Designing a minibinder against Ada

The target is the bifunctional transcriptional activator/DNA repair enzyme Ada from Diorhabda, possibly a single domain of it: MFQYVVTKITSHEYGQNPNLIIHGKIITKYGPCLLAITDEEKLCFVYFCEDYNLGFKELKNIYPLSNYTLNDQIIGRFVHYFEMNATGIIHLQLKGTNFQMKVWEYLLSIQRGSTVSYEEVAKGIGNPRGSRAAANAISKNNIAYFVPCHRVISKNHNLNKYRWGVEIKKLILCEEMMNSFKN

The starting binder has 63 residues: MSKEEEKQYEDMKIIILSLGEDVGENIEEIEEYLKKRPTMEKLLELFEKLFKKFKKKFKKKRQ

Backbone model:
């Protein structure tokens, strides 16, 4: 179980790019992943992708004014957080609208091995009729796994949407559920 | 069963059906089995079997 410390950057503030972003590739049991941290060691991007260059393009779209350093050794130290017994304090940098940040922060409260519906997320942020808007915000999450959008399912309880593909969503969620029942 | 246990049970049924579809199992047979309200232990057995097949399928796609 992680504890989170969150730094928020609104998407319309042009001076809110970190000076330096360190990025690199890790291989997780859910697939290859581009992971990036700021020079203050805040996790700002986790993106499952087979093609690193496509992931890096997405990262640059979010932080177009930052400088970038590739460092697989520094980034590789994050691989242990993908183990089911991993704990610790995760420093996050979220960038988006105020509504998106409300949604993403709510996701941080969903415990491993549990799910909520999109409607529950909408209720949880004080907008009970806004499940479609909540779903859209969830689809824009830039930090896979640690911001646990994989734990949100539709009101018909299906698993048909995930920014990085339904198979990865199922792998993560099922590992979490398996671990939850054995403990 | 508590409300939390009932939610876990219902979530497990949904996951079982989704995994079954992915690995090409007979969904109608799985649905019939789930209608009989098996114990959580038996649900977990089926879940583990399906998830092992799903993981094998995922590894093959990545090779």
């Amino acid at each position: 179980m992680f504890q989170y410390v969150v730094t928020k950057i609104t998407s319309h503030e042009y001076g809110q790019n970190p000076n330096l972003i360190i990025h690199g590739k890790i291989i997780t049991k859910y697939g290859p992943c581009l992971l990036a941290i700021t020079d203050e060691e805040k996790l700002c991007f986790v993106y499952f992708c087979e093609d690193y260059n496509l992931g890096f393009k997405e990262l640059k779209n979010i932080y177009p004014l930052s400088n970038y350093t590739l460092n697989d050794q520094i980034i590789g130290r994050f691989v242990h957080y993908f183990e089911m017994n991993a704990t610790g304090i995760i420093h996050l940098q979220l960038k988006g609208t105020n509504f998106q940040m409300k949604v993403w922060e709510y996701l941080l409260s969903i415990q491993r091995g549990s799910t909520v519906s999109y409607e529950e997320v909408a209720k949880g942020i004080g907008n009970p009729r806004g499940s479609r808007a909540a779903a859209n915000a969830i689809s824009k999450n830039n930090i896979a796994y640690f911001v646990p959008c994989h734990r949100v399912i539709s009101k018909n309880h299906n698993l048909n949407k995930y920014r990085w593909g339904v198979e990865i969503k199922k792998l993560i969620l099922c590992e979490e559920m398996m671990n939850s029942f054995k403990n | 069963m508590s409300k939390e246990e009932e939610k876990q049970y219902e979530d497990m049924k949904i996951i079982i059906l989704s995994l079954g579809e992915d690995v090409g199992e007979n969904i109608e047979e799985i649905e019939e089995y789930l209608k009989k309200r098996p114990t959580m232990e038996k649900l977990l057995e089926l879940f583990e079997k399906l998830f092992k097949k799903f993981k094998k399928k995922f590894k093959k796609k990545r090779q």

The site centres on a target helix running from Glu167 to Lys182. It presents a largely nonpolar strip of Leu171, Cys174, Met177, Met178 and Phe181, edged with charged side chains. Binder helix 3 lies along this strip, while helix 1 also reaches the target loops carrying Thr115 and Leu159. All structures and mutation effects here are inferred from computation, not measured. Mutations are always in the binder, and each variant is built on and compared with the incumbent, the best design so far.

1. What happens when Phe47Tyr/Lys61Val adds a hydroxyl to helix 3 and removes a charge? Result: the pair is predicted to weaken binding. Tyr47 keeps the phenylalanine's contacts with target Cys174 and Met178 and adds a hydrogen bond to the Cys174 backbone. Val61, however, gives up the salt bridge to target Glu167. Either that loss or the cost of burying a hydroxyl could be responsible.

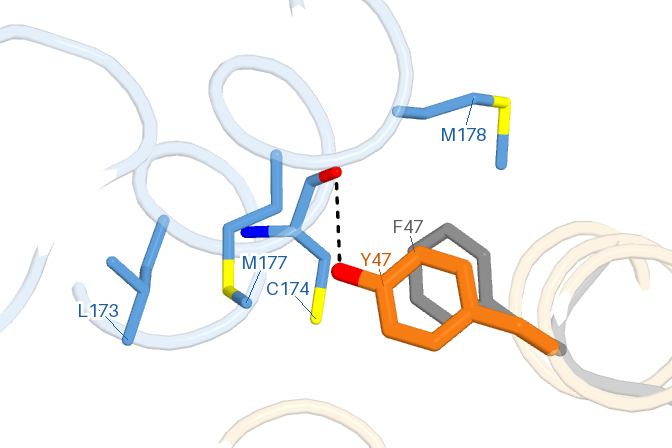
Phe47Tyr is shown beside target Cys174 and Met178, with the old side chain gray, the new one orange and target residues blue. In every panel, a dashed line is a polar contact in that particular model; some don't hold up in repeat predictions, and the text doesn't count them.

2. How does the same tyrosine fare in Phe47Tyr/Phe51Leu? Result: this variant ranks far lower. Tyr47 behaves as before. Binder Phe51 spans target Leu171, Cys174, Glu175 and Met178, whereas the smaller leucine retains only Cys174. The broad ring probably matters for covering the middle of the strip, although it is never replaced on its own.

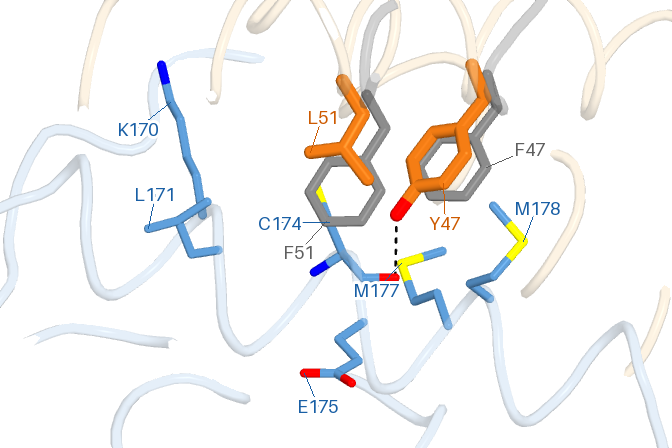
Phe47Tyr/Phe51Leu is shown with target Leu171, Cys174, Glu175 and Met178.

3. What about Glu48Asp/Phe58Lys, which shortens an acid and exchanges a ring for a positive charge? Result: the modelled interaction gets much weaker. Asp48 still touches target Met178 but loses the salt bridge to Lys182. Binder Lys58 pairs with target Glu167 and stays against Leu171, but lacks the ring's contact with Ile168. An exposed ion pair, competing with water, apparently cannot repay these losses.

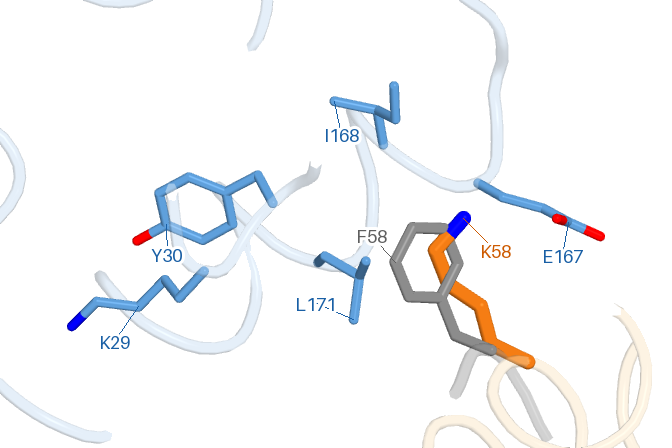
Phe58Lys appears among target Tyr30, Glu167, Ile168 and Leu171.

4. What comes of adding a ring to each binding helix with Leu19Phe/Lys55Tyr? Result: the pair is predicted to be strongly deleterious. Phe19 keeps leucine's contact with target Cys174 and adds Lys170. Binder Tyr55 rests on target Leu171, which the lysine only grazes, and hydrogen-bonds to the Lys29 backbone. These gains do not explain the outcome, though binder Phe51 loses contact with target Glu175, perhaps through crowding.

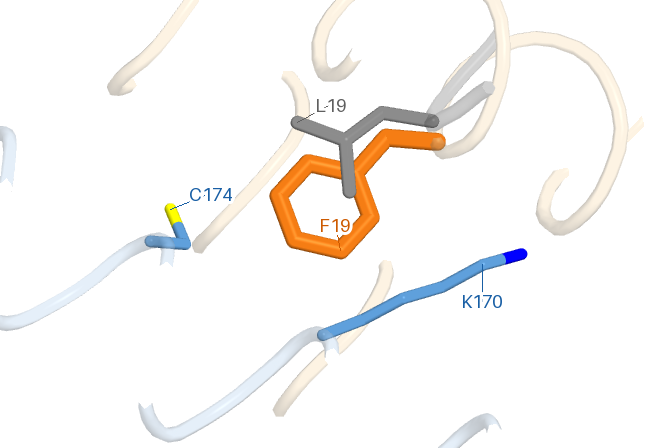
Leu19Phe is drawn with target Lys170 and Cys174.

5. How does helix 1 respond to Leu19Tyr/Asp22Pro? Result: the variant ranks far below the incumbent. Originally Leu19 touches target Cys174, and Asp22 forms a salt bridge with target Lys170. The mutated binder cannot be placed reliably, so its contacts are unknown. Proline lacks the backbone hydrogen that a helix uses and may distort it, while tyrosine may be too bulky.

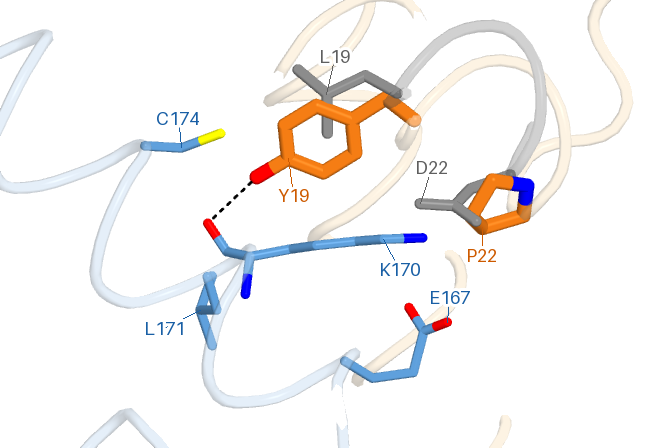
Leu19Tyr/Asp22Pro is shown with target Glu167, Lys170, Leu171 and Cys174.

6. Does Lys7His/Leu44Met, with a mutation in each binding helix, make a difference? Result: it is predicted to be neutral, and the incumbent stays. His7 keeps the hydrogen bond to the backbone of target Thr115 but drops the one to its side chain. Binder Met44 lies against target Phe181 just as leucine does. Both replacements seem to preserve enough of the original role.

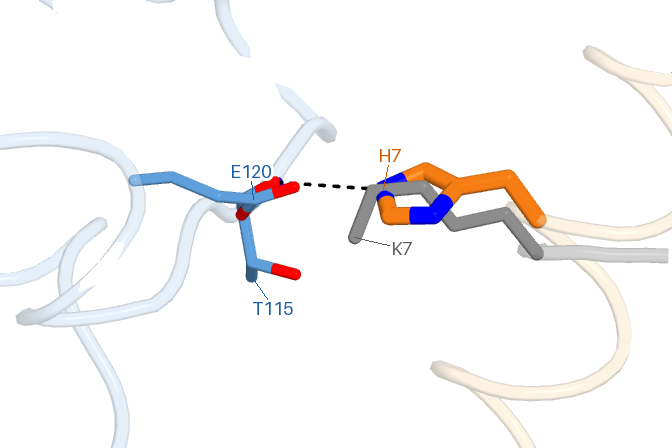
Lys7His appears with target Thr115 and Glu120.

7. What follows from Gln8Met/Lys59Tyr, at two positions on the fringe of the interface? Result: the variant is predicted to bind more tightly and becomes the incumbent. Gln8 only brushes target Phe181, whereas methionine settles against the ring, a good match for its flexible, nonpolar side chain. Lys59 has no lasting partner, but Tyr59 hydrogen-bonds to the backbone of target Lys29. Binder Lys55 also closes on target Leu171. Either mutation, or both, may supply the gain.

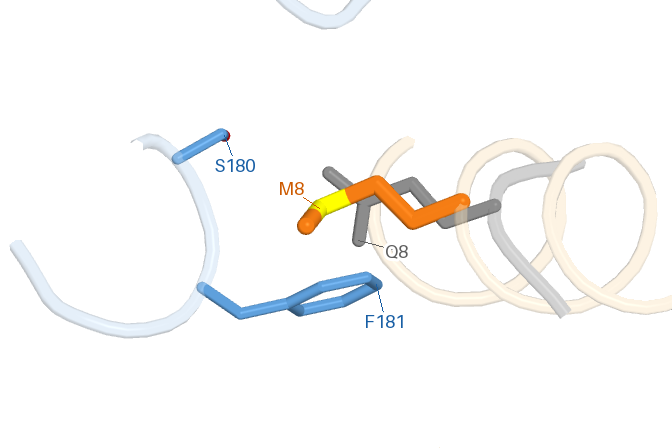
Gln8Met is shown beside target Ser180 and Phe181.

8. With Met8 and Tyr59 carried forward, what does Ile15Gln/Lys55Pro do? Result: it is predicted to weaken binding greatly. In the incumbent, Ile15 touches target Met177, while Lys55 lies on target Leu171 and pairs with Glu175. No dependable arrangement emerges for the variant. A polar amide in a nonpolar patch and a proline within helix 3 are both plausible causes.

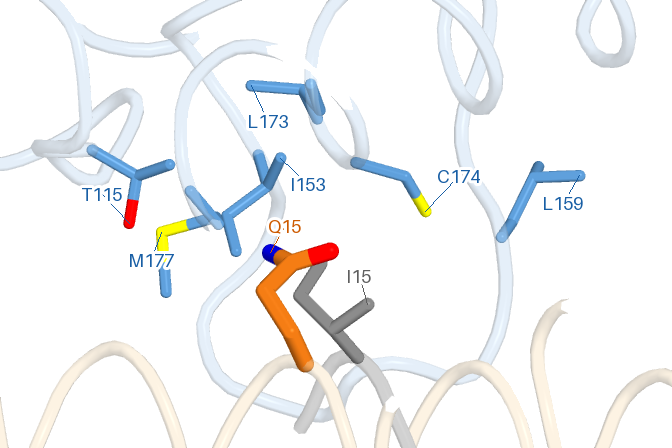
Ile15Gln is drawn among target Leu159, Leu173, Cys174 and Met177.

9. Where does Phe54Glu/Arg62Thr, near the end of helix 3, leave the design? Result: it ranks much lower. Phe54 lies across target Glu167, Lys170 and Leu171, but glutamate merely skims Lys170. Binder Thr62 loses arginine's faint contacts with target Glu50 and Ile168, and binder Lys55 loses its salt bridge. The ring probably suits this spot because even charged neighbours offer nonpolar stems to lean on.

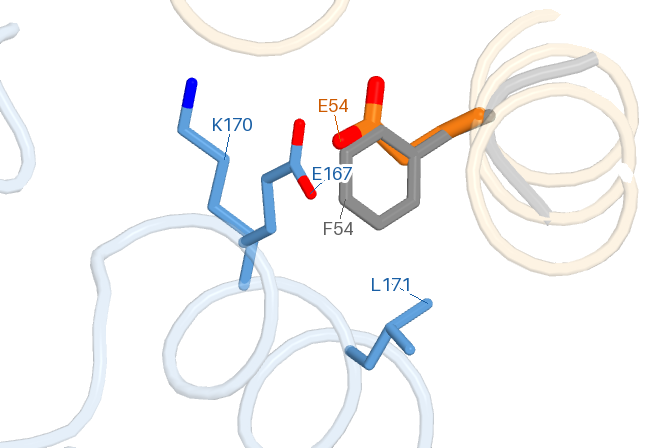
Phe54Glu appears with target Glu167, Lys170 and Leu171.

10. What is the effect of Lys7Met/Leu19Gly in helix 1? Result: the modelled interaction gets weaker. Met7 cannot reproduce lysine's hydrogen bond to the backbone of target Thr115, and Gly19 has no side chain to cover target Cys174. Binder Ser18 and Asp22 also lose contacts with target Lys170. Glycine may additionally loosen the helix, but the two mutations' shares cannot be separated.

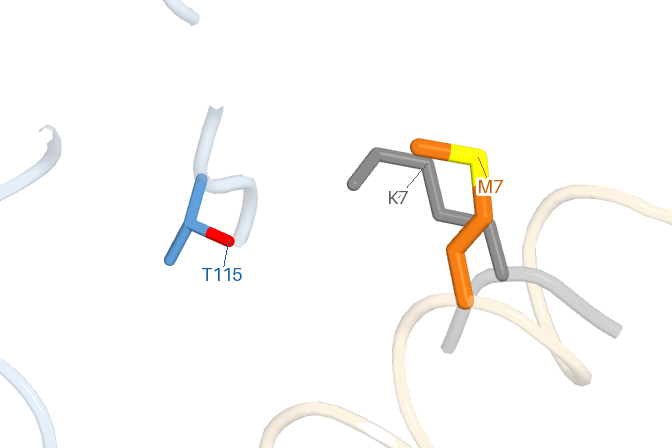
Lys7Met is shown beside target Thr115.

11. How do two leucines, Ile15Leu/Phe47Leu, compare with the incumbent? Result: the variant ranks about the same and is not kept. Where Ile15 touches target Met177, Leu15 also reaches Leu159, Leu173 and Cys174. Binder Leu47 keeps target Met178 but loses Cys174, and binder Lys55 lets go of target Leu171 and Glu175. Gains along one helix may offset losses along the other.

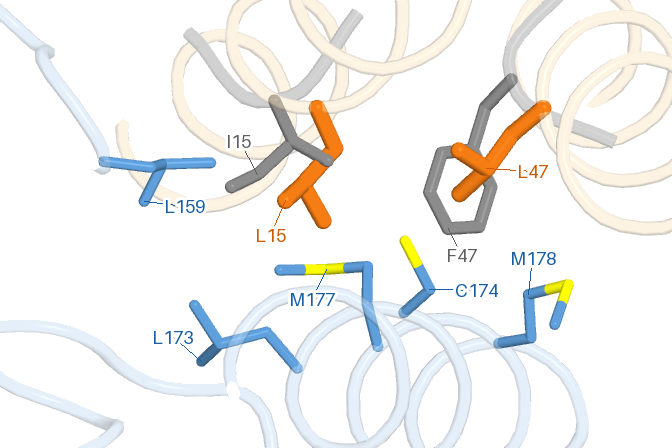
Ile15Leu/Phe47Leu is drawn with target Leu159, Leu173, Cys174, Met177 and Met178.

12. What does Glu41Asn/Leu44Phe do near the start of helix 3? Result: it is predicted to be beneficial, and both mutations are carried forward. Leu44 touches only target Phe181, whereas phenylalanine extends to Met178 and Lys182 as well. Binder Asn41 makes a glancing contact with target Phe181, where glutamate has no stable one. The wider ring is the likelier contributor, though neither mutation is tested alone.

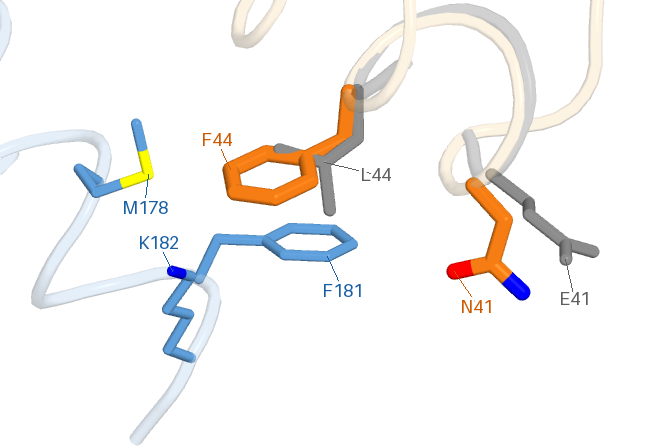
Glu41Asn/Leu44Phe appears beside target Met178, Phe181 and Lys182.

13. What happens when Leu15 returns with a different partner, in Ile15Leu/Met40Leu? Result: the pair is predicted to strengthen binding, giving a new incumbent. Leu15 adds target Leu173 and Cys174 to isoleucine's contacts with Leu159 and Met177, while binder Leu40 keeps methionine's contact with target Phe181. Binder Met8 also gains target Met177, and Leu19 gains target Lys170. Leucine branches farther from the backbone than isoleucine and may fit this hollow better, a benefit that Phe47Leu could have masked in variant 11.

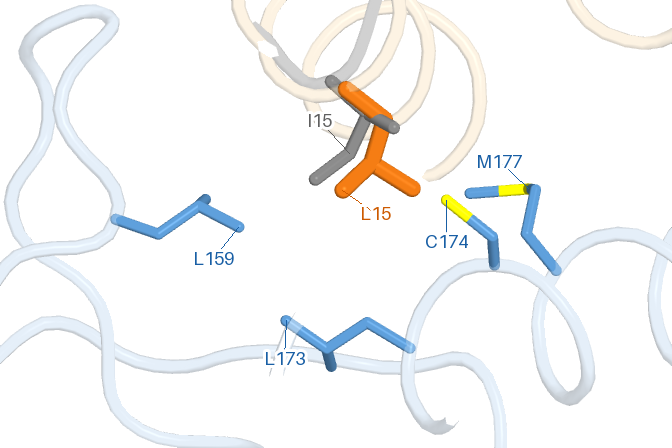
Ile15Leu is shown among target Leu159, Leu173, Cys174 and Met177.

14. How does this incumbent take the two rings of Asp22Tyr/Leu40Phe? Result: predicted binding is essentially unchanged, so the incumbent remains. Tyr22 trades the salt bridge with target Lys170 for a hydrogen bond to Glu167 and lies against both. Binder Phe40, like leucine, touches target Phe181. Elsewhere, binder Met12 gains Phe181, while Lys55 and Phe58 lose target Glu175 and Tyr30, respectively. The exchanges appear to balance.

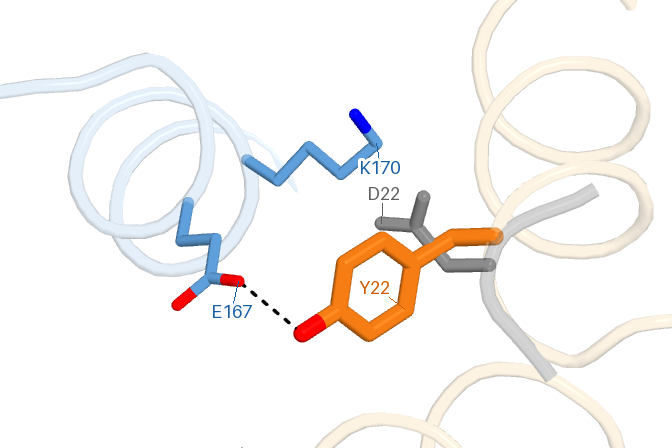
Asp22Tyr is drawn with target Glu167 and Lys170.

15. What if two side chains grow but keep their character, as in Asp11Glu/Phe47Trp? Result: the variant is predicted to bind far more weakly. Glu11 retains aspartate's hydrogen bonds to target Thr115 and adds Met177, while binder Trp47 keeps target Cys174, Met177 and Met178. These contacts explain little. However, binder Lys7 loses a hydrogen bond to Thr115, and Met8 slips off target Met177 and Ser180, suggesting that the added bulk displaces neighbours.

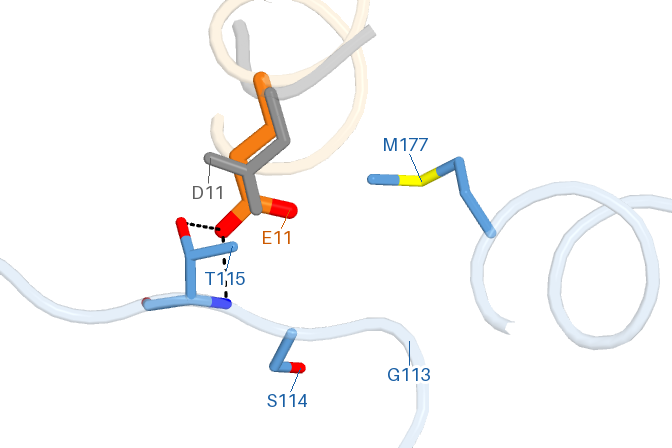
Asp11Glu appears with target Gly113, Ser114, Thr115 and Met177.

The best design overall is variant 13, which carries Gln8Met/Ile15Leu/Met40Leu/Glu41Asn/Leu44Phe/Lys59Tyr. It ranks far higher than the start, and its interface is predicted with confidence.

Its sequence is: MSKEEEKMYEDMKILILSLGEDVGENIEEIEEYLKKRPTLNKLFELFEKLFKKFKKKFYKKRQ

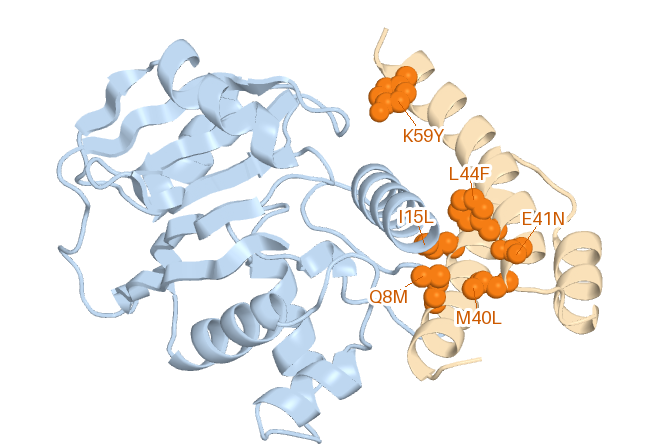
The whole complex shows the target in pale blue and the final binder in pale orange, with side chains that differ from the start as orange spheres.

What, then, does this target want from a binder? The predictions favor close nonpolar coverage of its helix. On binder helix 3, phenylalanines at 44, 47, 51, 54 and 58 follow the target from Phe181 back to Glu167. On helix 1, Met8 meets target Met177 and Phe181, Leu15 sits among target Leu159, Leu173 and Met177, and Leu19 covers target Cys174. Binder position 40 accepts leucine or phenylalanine.

Around this core, the favored design keeps polar partners. Binder Lys7 and Asp11 hydrogen-bond to target Thr115, and binder Tyr59 to the backbone of target Lys29. Binder Asp22, Glu48, Lys55 and Lys61 pair with target Lys170, Lys182, Glu175 and Glu167, respectively, although histidine at 7 and tyrosine at 22 appear tolerable.

The predictions disfavor variants that put proline or glycine in the binding helices, replace the rings at 51, 54 or 58, make position 15 polar, or enlarge 19 or 47. Because every variant changes two residues, these preferences for single positions remain inferences.